# Reading an antibody against an acidic, proline-bearing site

An aspartate on a helix is the most distinctive feature of this site, because it has other acids for neighbours. It belongs to a DUF732 domain-containing protein from *Mycolicibacterium holsaticum*, and the binder is an antibody Fv. Structures and binding effects alike are computed, not measured: each verdict rests on how a structure prediction model scored the interface.

Target sequence: MAVLALAAAPLAGADADDDFLDALADGGLSFPPAAVDNVIGGGHSVCQGWSAGDSYSDRVTDVAANIGGSQSLARIFVDAATNTLCPEYQSELP

Starting antibody, heavy then light chain: VH: QVQLQESGPELVKPGASVKISCKASGYTFTLSAFSWVKQSNGKSLEWIGIIDALFGNVNYNQKFKGKATLTVDQASSTAYMQLNSLTSEDSAVYYCVRFGYIPPQYAYWGQGTTLTVSS VL: DIVLTQSPSSIYASLGERVTLTCKASQDIRKRLNWFQQKPGKSPKTLIYRASNLADGVPSRFSGGGSGQDYSLTISSLEFEDIGIYYCLQHRSVPLTFGGGTRLEIK

Computed backbone of the complex, before any changes:
């Protein structure tokens, strides 16, 4: 996933990013400091996809392609990002 | 089952370089990060750095920047640490430590590589 | 750098006793704390990850807890095989740092 520095919506604060990483770890996805910036960028990209009107299925497919193909891990990622970084989109989750 | 096999003990002269290997198995290599840890006097643990196999990022402890170079080779499922310009201060046991991105995600430790630097 | 202070430095305890080790961080590490056991002559082994999660194959008498700056490892009933040195590690920020260790011995 690429970090989108030009997003119009405000980025979540440091606490929200940590909450995202905690939610990932609770779901079975842990990332070391070396990967954290990429992972956080991916989470914000999920949120930008919601504001652009992307479907849940589209977000999951995109994330799965970036983390080794697992649909179940991608759902954990999308759900964690949505619940922590952009909770206004929680109703879009199945 | 995650397994890490480090290269064997090294006896080297001051000024030389050494490349320690850590062959990983039982886990998807790219969903891993490999950390290296120095243990001196059988007790003192120092973190050297970490390389992420998924994104290719490396973080070094500033103390070891220029001393250590971390690389990975996905084709052989092996992490490497090169130590340069060796001195007797570099004599220690060196561990590779694998962190997984998915279960089992917690750290697995290699058996250790003893490095002795003497003239 | 985040400093981890482990206490006590040594514990001498009897079989079956409850033992508690502590690890205090110099700043909030948001449960990014691992506990390792190193038995004599062996490499370290993970016991607890992310403050409270038990690693596979680790006996249930081990438990971890804490948050913020204050963390603990508890052995509910000490066994002979628990002899060794226990280390904490924080992975909240670079550089990753270890505590100085707690040596556990059975009298």
């Amino acid at each position: 996933m690429a970090v989108l520095a030009l997003a119009a919506a405000p980025l979540a604060g440091a606490d929200a990013d940590d909450d995202f990483l905690d939610a990932l770890a609770d779901g079975g996805l842990s990332f070391p400091p070396a990967a954290v910036d990429n992972v956080i960028g991916g989470g914000h990209s999920v949120c930008q996809g919601w504001s652009a009107g992307d479907s849940y299925s589209d977000r999951v497919t995109d994330v799965a392609a970036n983390i080794g193909g697992s649909q179940s891990l991608a759902r954990i990622f999308v759900d964690a990002a949505t619940n922590t970084l952009c909770p206004e989109y929680q109703s879009e989750l199945p | 089952q995650v397994q890490l096999q480090e290269s064997g003990p090294e006896l080297v002269k001051p000024g030389a370089s050494v490349k320690i290997s850590c062959k990983a198995s039982g886990y998807t290599f790219t969903l891993s990060a490999f950390s290296w840890v120095k243990q001196s006097n059988g007790k003192s643990l120092e973190w050297i750095g970490i390389i992420d196999a998924l994104f290719g990022n490396v973080n070094y402890n500033q103390k070891f920047k220029g001393k250590a170079t971390l690389t990975v080779d996905q084709a052989s499922s092996t992490a490497y640490m090169q130590l340069n310009s060796l001195t007797s201060e570099d004599s220690a046991v060196y561990y590779c430590v694998r962190f997984g991105y998915i279960p089992p995600q917690y750290a697995y430790w290699g058996q250790g590589t003893t490095l002795t630097v003497s003239s | 750098d985040i400093v981890l202070t482990q206490s006590p430095s040594s514990i001498y305890a009897s079989l079956g006793e409850r033992v508690t080790l502590t690890c205090k961080a110099s700043q909030d590490i948001r449960k990014r704390l691992n506990w390792f056991q190193q038995k004599p002559g062996k490499s370290p082994k993970t016991l607890i990850y992310r403050a409270s999660n038990l690693a596979d194959g680790v006996p249930s008498r081990f438990s971890g807890g804490g948050s913020g700056q204050d963390y603990s490892l508890t052995i509910s009933s000490l066994e002979f095989e628990d002899i060794g040195i226990y280390y904490c590690l924080q992975h909240r920020s670079v550089p990753l740092t270890f505590g100085g260790g707690t040596r556990l011995e059975i009298k």

Numbering simply runs along each chain as shown. H: and L: mark the binder's chains, and target residues are called so. That aspartate is target Asp18, with Asp19, Asp22 and Asp26 nearby. In the starting model, light-chain arginines face these acids, while the heavy chain covers the loop from target Gly28 to Pro32 and the helix after it. Each design below changes the parent, meaning the best design so far. Try answering before reading the solution.

## H:Phe99 to Asp with H:Ile102 to Val

Problem: Both positions are in CDR-H3. H:Phe99 has no steady target contact, and H:Ile102 packs on target Leu73. Comment on whether this pair is predicted to favour or disfavour binding to the target.

Solution: It is predicted to disfavour binding, so the starting design remains the parent. H:Val102 still packs on Leu73 and H:Asp99 touches nothing steadily, but H:Asp52 and H:Phe55 lose packing on the helix. Swapping a large hydrophobic ring for a charge may be the cost, though the pair can't prove it.

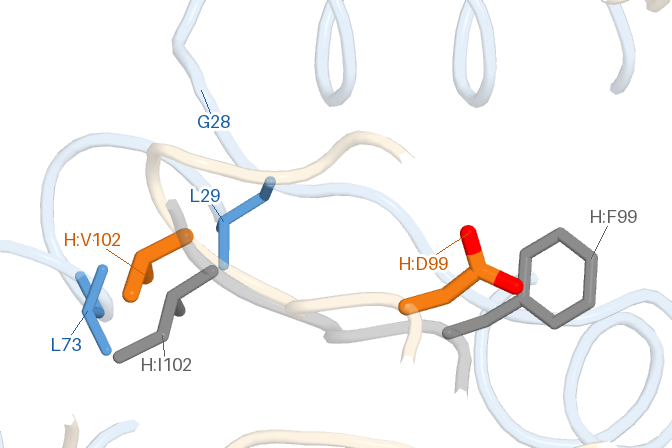
H:Ile102 to Val and H:Phe99 to Asp, with old side chains gray, new ones orange, and target Gly28, Leu29 and Leu73 blue. These views use one predicted model apiece and draw its polar contacts as dashes; the text follows the consensus of the predictions, so the two can differ.

## H:Ala53 to Val

Problem: H:Ala53 is in CDR-H2 and makes no steady contact with the target. Is the H:Ala53 to Val variant predicted to be worse at binding than the parent?

Solution: No, it is predicted to be better, and it becomes the new parent. H:Val53 makes no steady target contact either, so the contacts do not explain the gain.

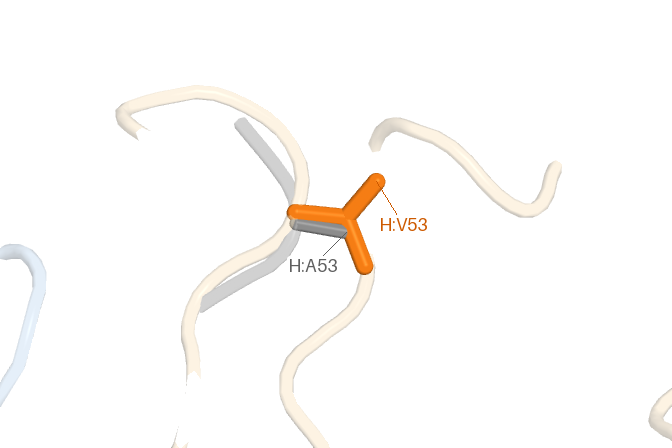
H:Ala53 to Val, with no target residue close enough to be drawn.

## L:Arg32 to Ile with L:Leu96 to Asp

Problem: In CDR-L1, L:Arg32 forms salt bridges with target Asp18 and Asp22, and its side chain hydrogen-bonds to the backbone of Asp18. In CDR-L3, L:Leu96 packs on target Pro33. Is this double replacement harmful or helpful, by prediction?

Solution: Harmful, apparently, and the parent stands. L:Ile32 has no steady contact and L:Asp96 only grazes Pro33, although L:Val94 now packs there. Ile carries no charge to answer the acids, which probably contributes; the share due to L:Asp96 is unknown.

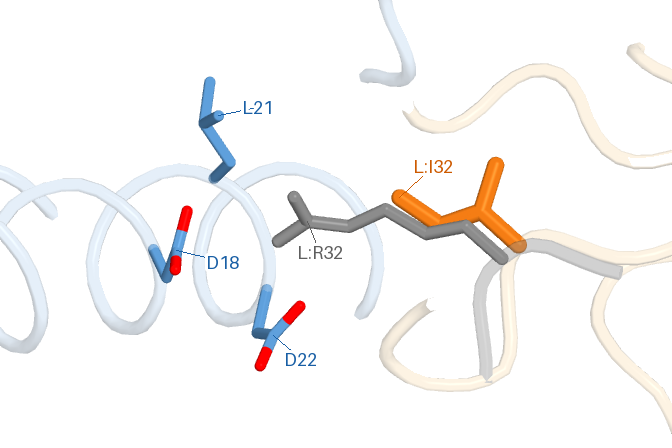
L:Arg32 to Ile, shown with target Asp18, Leu21 and Asp22.

## H:Asn57 to Trp with H:Ile102 to Phe

Problem: H:Asn57, in CDR-H2, packs on target Ala34, and its side chain hydrogen-bonds to Ala34's backbone and to Asn38. H:Ile102 packs on target Leu73. What is this pair likely to do to binding?

Solution: Likely diminish it, and by a large margin in the prediction, so the parent is kept. The model cannot place either new side chain with confidence, so their contacts can't be read. Both are much bulkier than what they replace, and a poor fit is a reasonable guess.

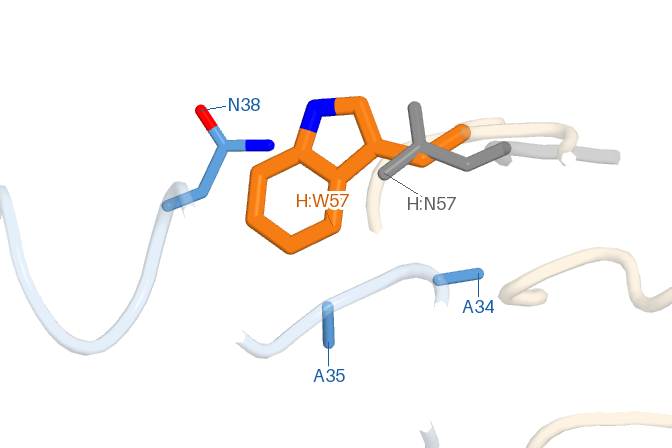
H:Asn57 to Trp, shown with target Ala34, Ala35 and Asn38.

## L:Arg92 to Lys with L:Leu96 to Glu

Problem: Both positions are in CDR-L3. L:Arg92 forms a salt bridge with target Asp18, and L:Leu96 packs on target Pro33. Does this pair make the binder a better binder, as modelled?

Solution: Yes, it is predicted to, and the pair is carried forward in a new parent. L:Lys92 merely brushes Asp18 and Pro33, while L:Glu96 still packs on Pro33. Over in CDR-H3, H:Gln105 gains packing on target Gly28 and a hydrogen bond to its backbone. None of this clearly accounts for the gain, and neither replacement can claim it alone.

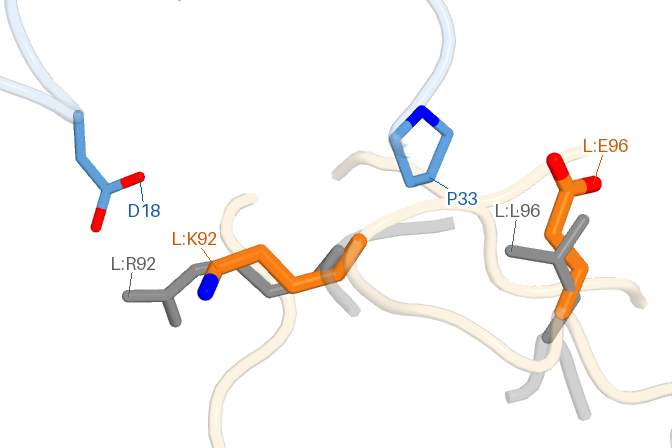
L:Arg92 to Lys and L:Leu96 to Glu, shown with target Asp18 and Pro33.

## H:Asp52 to Thr with L:Arg32 to Phe

Problem: H:Asp52, in CDR-H2, only skims target Ala34 and Ala35. L:Arg32 holds its salt bridges to target Asp18 and Asp22, the hydrogen bond to Asp18's backbone, and packing on Leu21. Comment on whether this pair is predicted to favour or disfavour binding to the target.

Solution: It is predicted to disfavour binding strongly, and the parent is unchanged. H:Thr52 packs on both alanines and L:Phe32 packs on target Leu21 and Ala25, yet the arginine's polar contacts vanish. L:Lys92 picks up a salt bridge with Asp18, evidently too little to compensate. Trading a positive charge for a neutral ring beside acids is the likelier fault, though H:Thr52 isn't cleared.

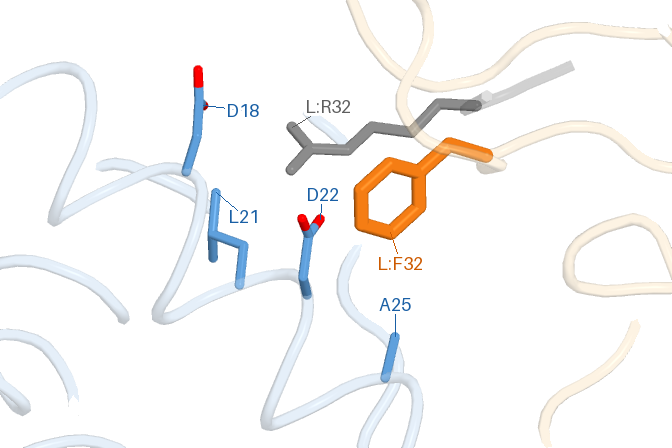
L:Arg32 to Phe, shown with target Asp18, Leu21, Asp22 and Ala25.

## H:Ile102 to Gln with L:Arg30 to His

Problem: H:Ile102 packs on target Leu73. L:Arg30, in CDR-L1, packs on target Asp18 and forms salt bridges with Asp19 and Asp22. Is this variant predicted to be worse at binding than the parent?

Solution: Yes, worse, so the parent carries on. H:Gln102 still packs on Leu73. L:His30 keeps its packing on Asp18 and hydrogen-bonds to Asp22, but both salt bridges go. Histidine is mostly uncharged at neutral pH, which may weaken its answer to the acids; polar Gln against Leu73 could also contribute.

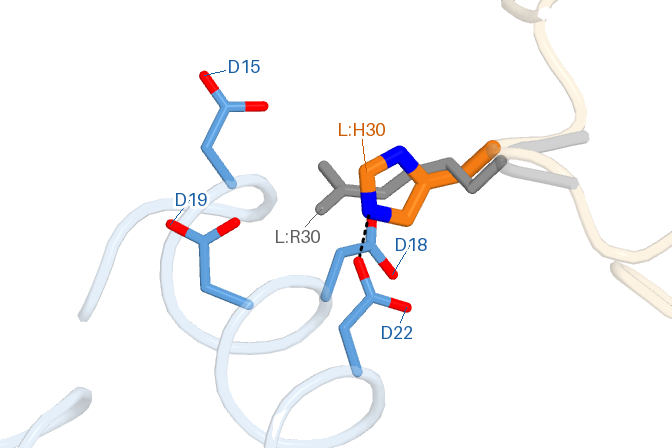
L:Arg30 to His, shown with target Asp15, Asp18, Asp19 and Asp22.

## H:Ala33 to Ile

Problem: H:Ala33, in CDR-H1, packs on target Pro32. Is H:Ala33 to Ile harmful or helpful, by prediction?

Solution: Harmful, apparently, and severely so; the parent holds. H:Ile33 still packs on Pro32, but H:Leu54 loses target Ile67, and H:Phe55 loses Ala35 and Val39. The larger side chain probably crowds a spot that suits a small one.

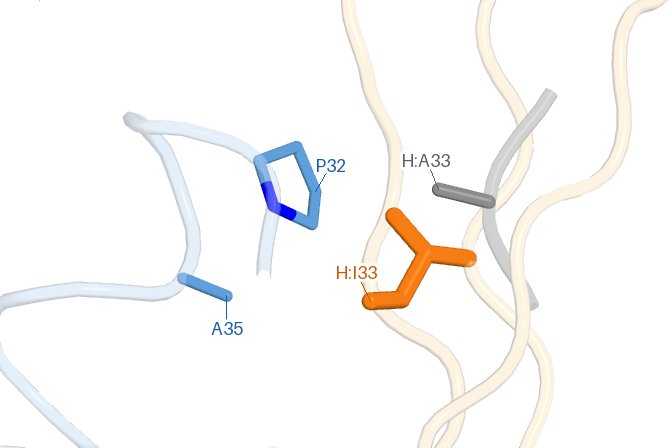
H:Ala33 to Ile, shown with target Pro32 and Ala35.

## L:Arg50 to Lys

Problem: L:Arg50, in CDR-L2, packs on target Ala25 and forms a salt bridge with Asp26. What is L:Arg50 to Lys likely to do to binding?

Solution: Likely diminish it, according to the prediction, and the parent is retained. L:Lys50 hydrogen-bonds to the backbone of Ala25 but loses the salt bridge. Since lysine is also positive, charge alone seems not to be enough here.

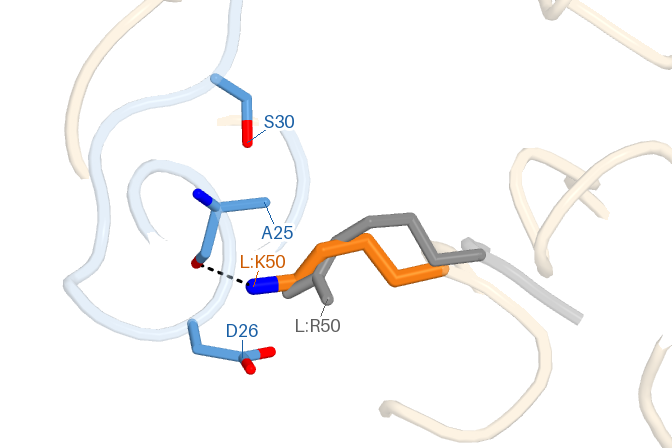
L:Arg50 to Lys, shown with target Ala25, Asp26 and Ser30.

## H:Tyr101 to Trp

Problem: H:Tyr101, in CDR-H3, packs on target Phe31 and Pro32, and its backbone hydrogen-bonds to the backbone of Ser30. Does H:Tyr101 to Trp make this a better binder, as modelled?

Solution: No, a much worse one by prediction, and the parent survives. H:Trp101 keeps the backbone bond and Phe31 but loses Pro32, and H:Asn59 loses its packing on Ala34. Trp is aromatic too, so its greater size is the likely problem.

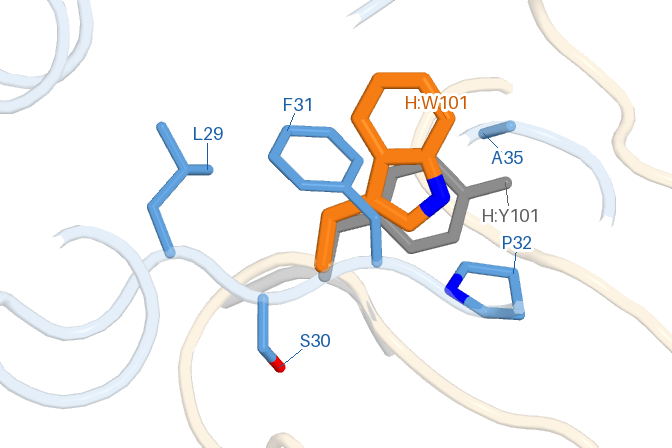
H:Tyr101 to Trp, shown with target Leu29, Ser30, Phe31, Pro32 and Ala35.

## H:Asp52 to Glu with H:Ile102 to Val

Problem: H:Asp52 skims target Ala34 and Ala35, and H:Ile102 packs on target Leu73. Comment on whether this pair is predicted to favour or disfavour binding to the target.

Solution: It is predicted to favour binding, and the design becomes the parent. H:Glu52 packs on Ala35 and H:Val102 keeps Leu73, while H:Asn59 loses Ala34. Glu keeps the charge of Asp on a longer side chain, which may help it reach Ala35, but the pair leaves the credit undivided.

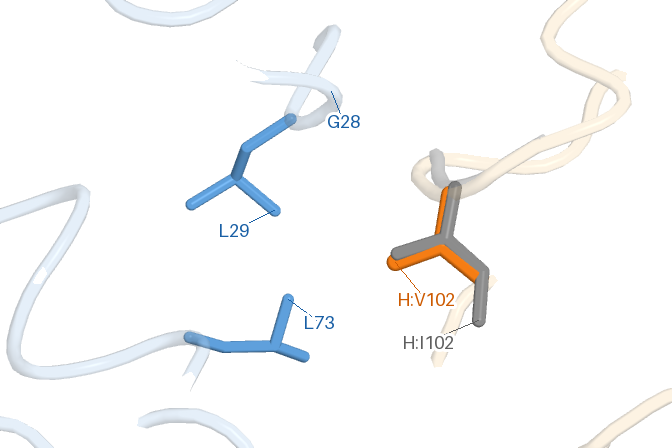
H:Ile102 to Val, shown with target Gly28, Leu29 and Leu73.

## H:Tyr101 to Phe with L:Val94 to Ala

Problem: H:Tyr101 packs on target Phe31 and Pro32 and makes its backbone bond to Ser30. L:Val94, in CDR-L3, packs on target Pro33. Is this variant predicted to be worse at binding than the parent?

Solution: Yes, far worse, and the parent does not move. H:Phe101 retains every listed contact, whereas the smaller L:Ala94 barely reaches Pro33. H:Phe99, which packs on target Ser30, Phe31 and Pro32 in the parent, loses all three. Either the missing hydroxyl or the smaller side chain could be responsible.

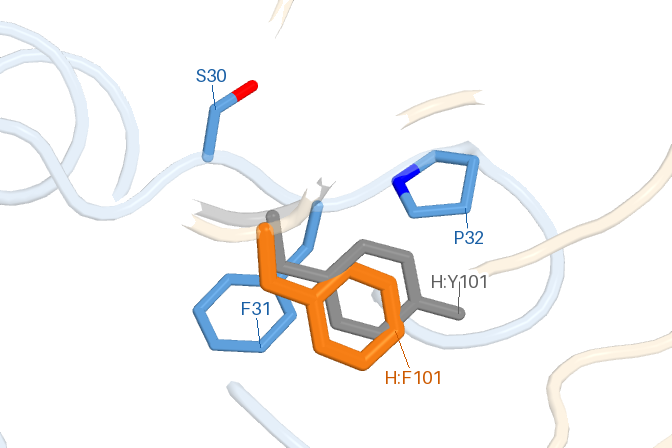
H:Tyr101 to Phe, shown with target Ser30, Phe31 and Pro32.

## H:Tyr101 to Phe with L:Glu96 to Asp

Problem: H:Tyr101 has the same contacts as before, and L:Glu96 packs on target Pro33. Is this pair harmful or helpful, by prediction?

Solution: Harmful, apparently, by a wide margin, and the parent remains. H:Phe101 again keeps its contacts, but L:Asp96 hardly meets Pro33. Aspartate has the same charge on a shorter side chain, so reduced reach may matter, alongside any effect of H:Phe101.

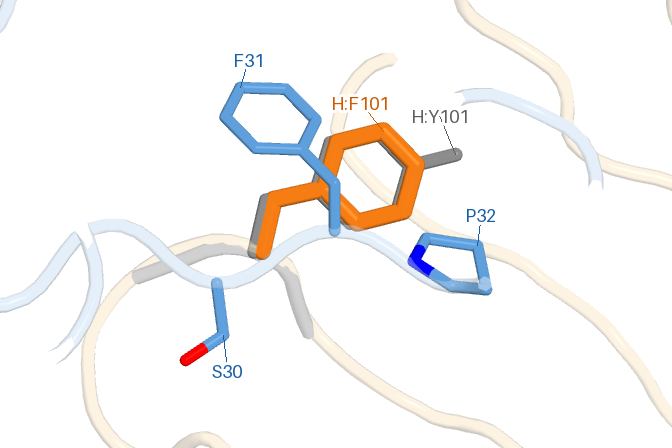
H:Tyr101 to Phe in this second pairing, shown with target Ser30, Phe31 and Pro32.

## H:Tyr101 to Phe

Problem: Now the replacement stands alone, against the same contacts with target Ser30, Phe31 and Pro32. What is H:Tyr101 to Phe likely to do to binding?

Solution: Likely diminish it, with a large predicted loss, so the parent stays. The backbone bond and the packing all persist. Only the hydroxyl is gone, so it presumably matters, but the contacts don't show how.

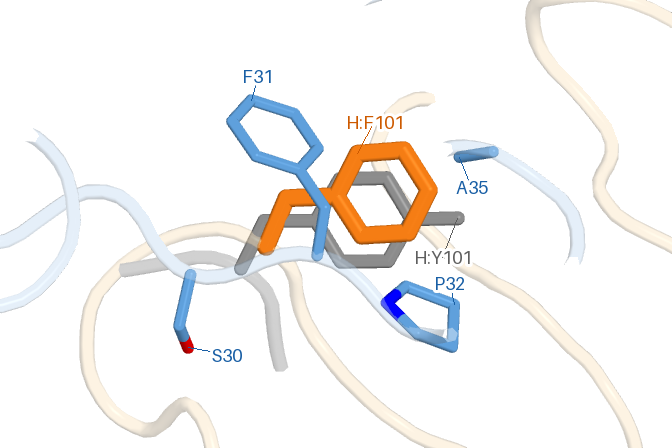
H:Tyr101 to Phe alone, shown with target Ser30, Phe31, Pro32 and Ala35.

## H:Phe99 to Tyr with L:Glu96 to Met

Problem: H:Phe99 packs on target Ser30, Phe31 and Pro32, and L:Glu96 packs on target Pro33. Does this pair make the binder a better binder, as modelled?

Solution: No, a far worse one by prediction, and the parent is kept. H:Tyr99 has no steady contact, while L:Met96 still packs on Pro33. The added hydroxyl may disturb a hydrophobic contact, but the loss of L:Glu96's charge is a possible cause too.

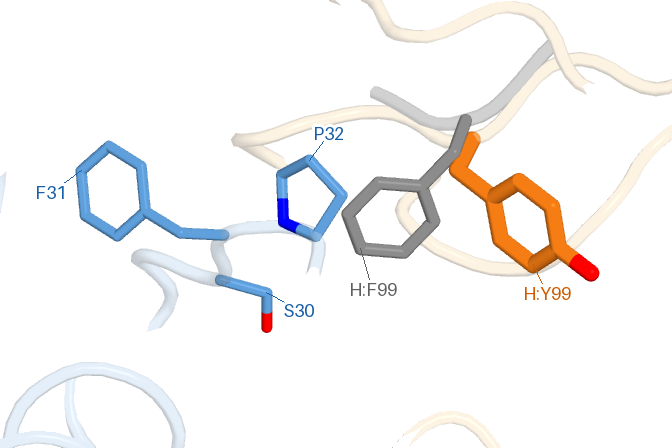
H:Phe99 to Tyr, shown with target Ser30, Phe31 and Pro32.

## H:Val102 to Phe

Problem: H:Val102 packs on target Leu73. Comment on whether H:Val102 to Phe is predicted to favour or disfavour binding to the target.

Solution: It is predicted to disfavour binding strongly, leaving the parent in place. H:Phe102 packs on Leu29 as well as Leu73, yet H:Phe99 loses Phe31. The extra bulk probably costs more than the added contact returns.

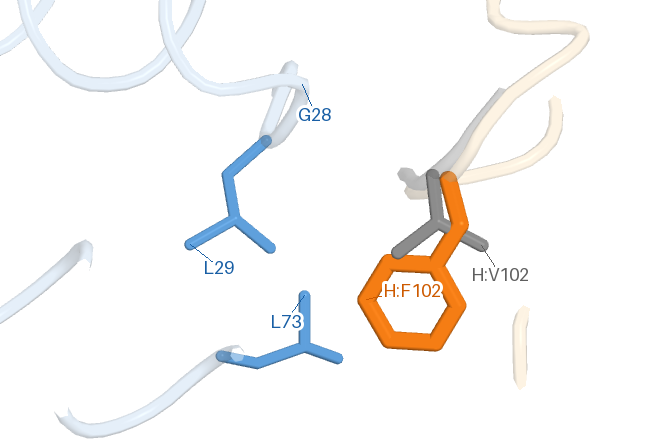
H:Val102 to Phe, shown with target Gly28, Leu29 and Leu73.

## L:Glu96 to Phe

Problem: L:Glu96 packs on target Pro33. Is the L:Glu96 to Phe variant predicted to be worse at binding than the parent?

Solution: Yes, much worse, and the parent is unchanged. The position of L:Phe96 is too uncertain to read contacts from. A bulky, uncharged ring seems a poor substitute for Glu here.

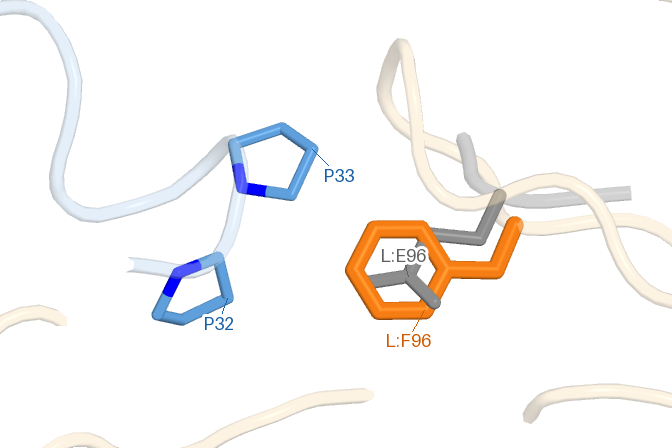
L:Glu96 to Phe, shown with target Pro32 and Pro33.

## What this target wants from a binder

The overall best is the design with H:Asp52 to Glu, H:Ala53 to Val, H:Ile102 to Val, L:Arg92 to Lys and L:Leu96 to Glu. It is predicted to bind far better than the start.

Final design, heavy then light chain: VH: QVQLQESGPELVKPGASVKISCKASGYTFTLSAFSWVKQSNGKSLEWIGIIEVLFGNVNYNQKFKGKATLTVDQASSTAYMQLNSLTSEDSAVYYCVRFGYVPPQYAYWGQGTTLTVSS VL: DIVLTQSPSSIYASLGERVTLTCKASQDIRKRLNWFQQKPGKSPKTLIYRASNLADGVPSRFSGGGSGQDYSLTISSLEFEDIGIYYCLQHKSVPETFGGGTRLEIK

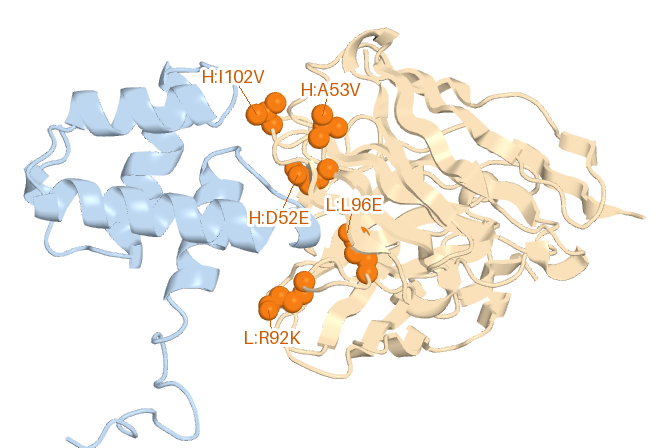
The whole final complex, with the target pale blue, the binder pale orange, and side chains that differ from the start as orange spheres.

The predictions favor positive charge facing the target's acids. L:Arg32 and L:Arg30 meet Asp18, Asp19 and Asp22, and uncharged or weakly charged replacements there fare worse, though always in pairs. L:Arg50 is preferred even over Lys. L:Lys92 is tolerated in a winning pair, so arginine isn't needed everywhere.

Around the target's Ser30 to Pro32 loop, the predictions favor Tyr at H:101, since both Phe and Trp lose heavily on their own. They also favor a small residue at H:33. Keeping Phe at H:99 looks prudent, although both of its replacements were tested in pairs, as was Trp at H:57 in place of Asn.

Against target Leu73, a modest hydrophobic at H:102 is the safer choice, and Phe is best avoided. At L:96, beside target Pro33, Glu belongs to the best design; Phe alone loses badly, while the doubts about Asp and Met come from pairs. Val at H:53 helps by itself in the prediction without touching the target, a reminder that contacts don't explain everything.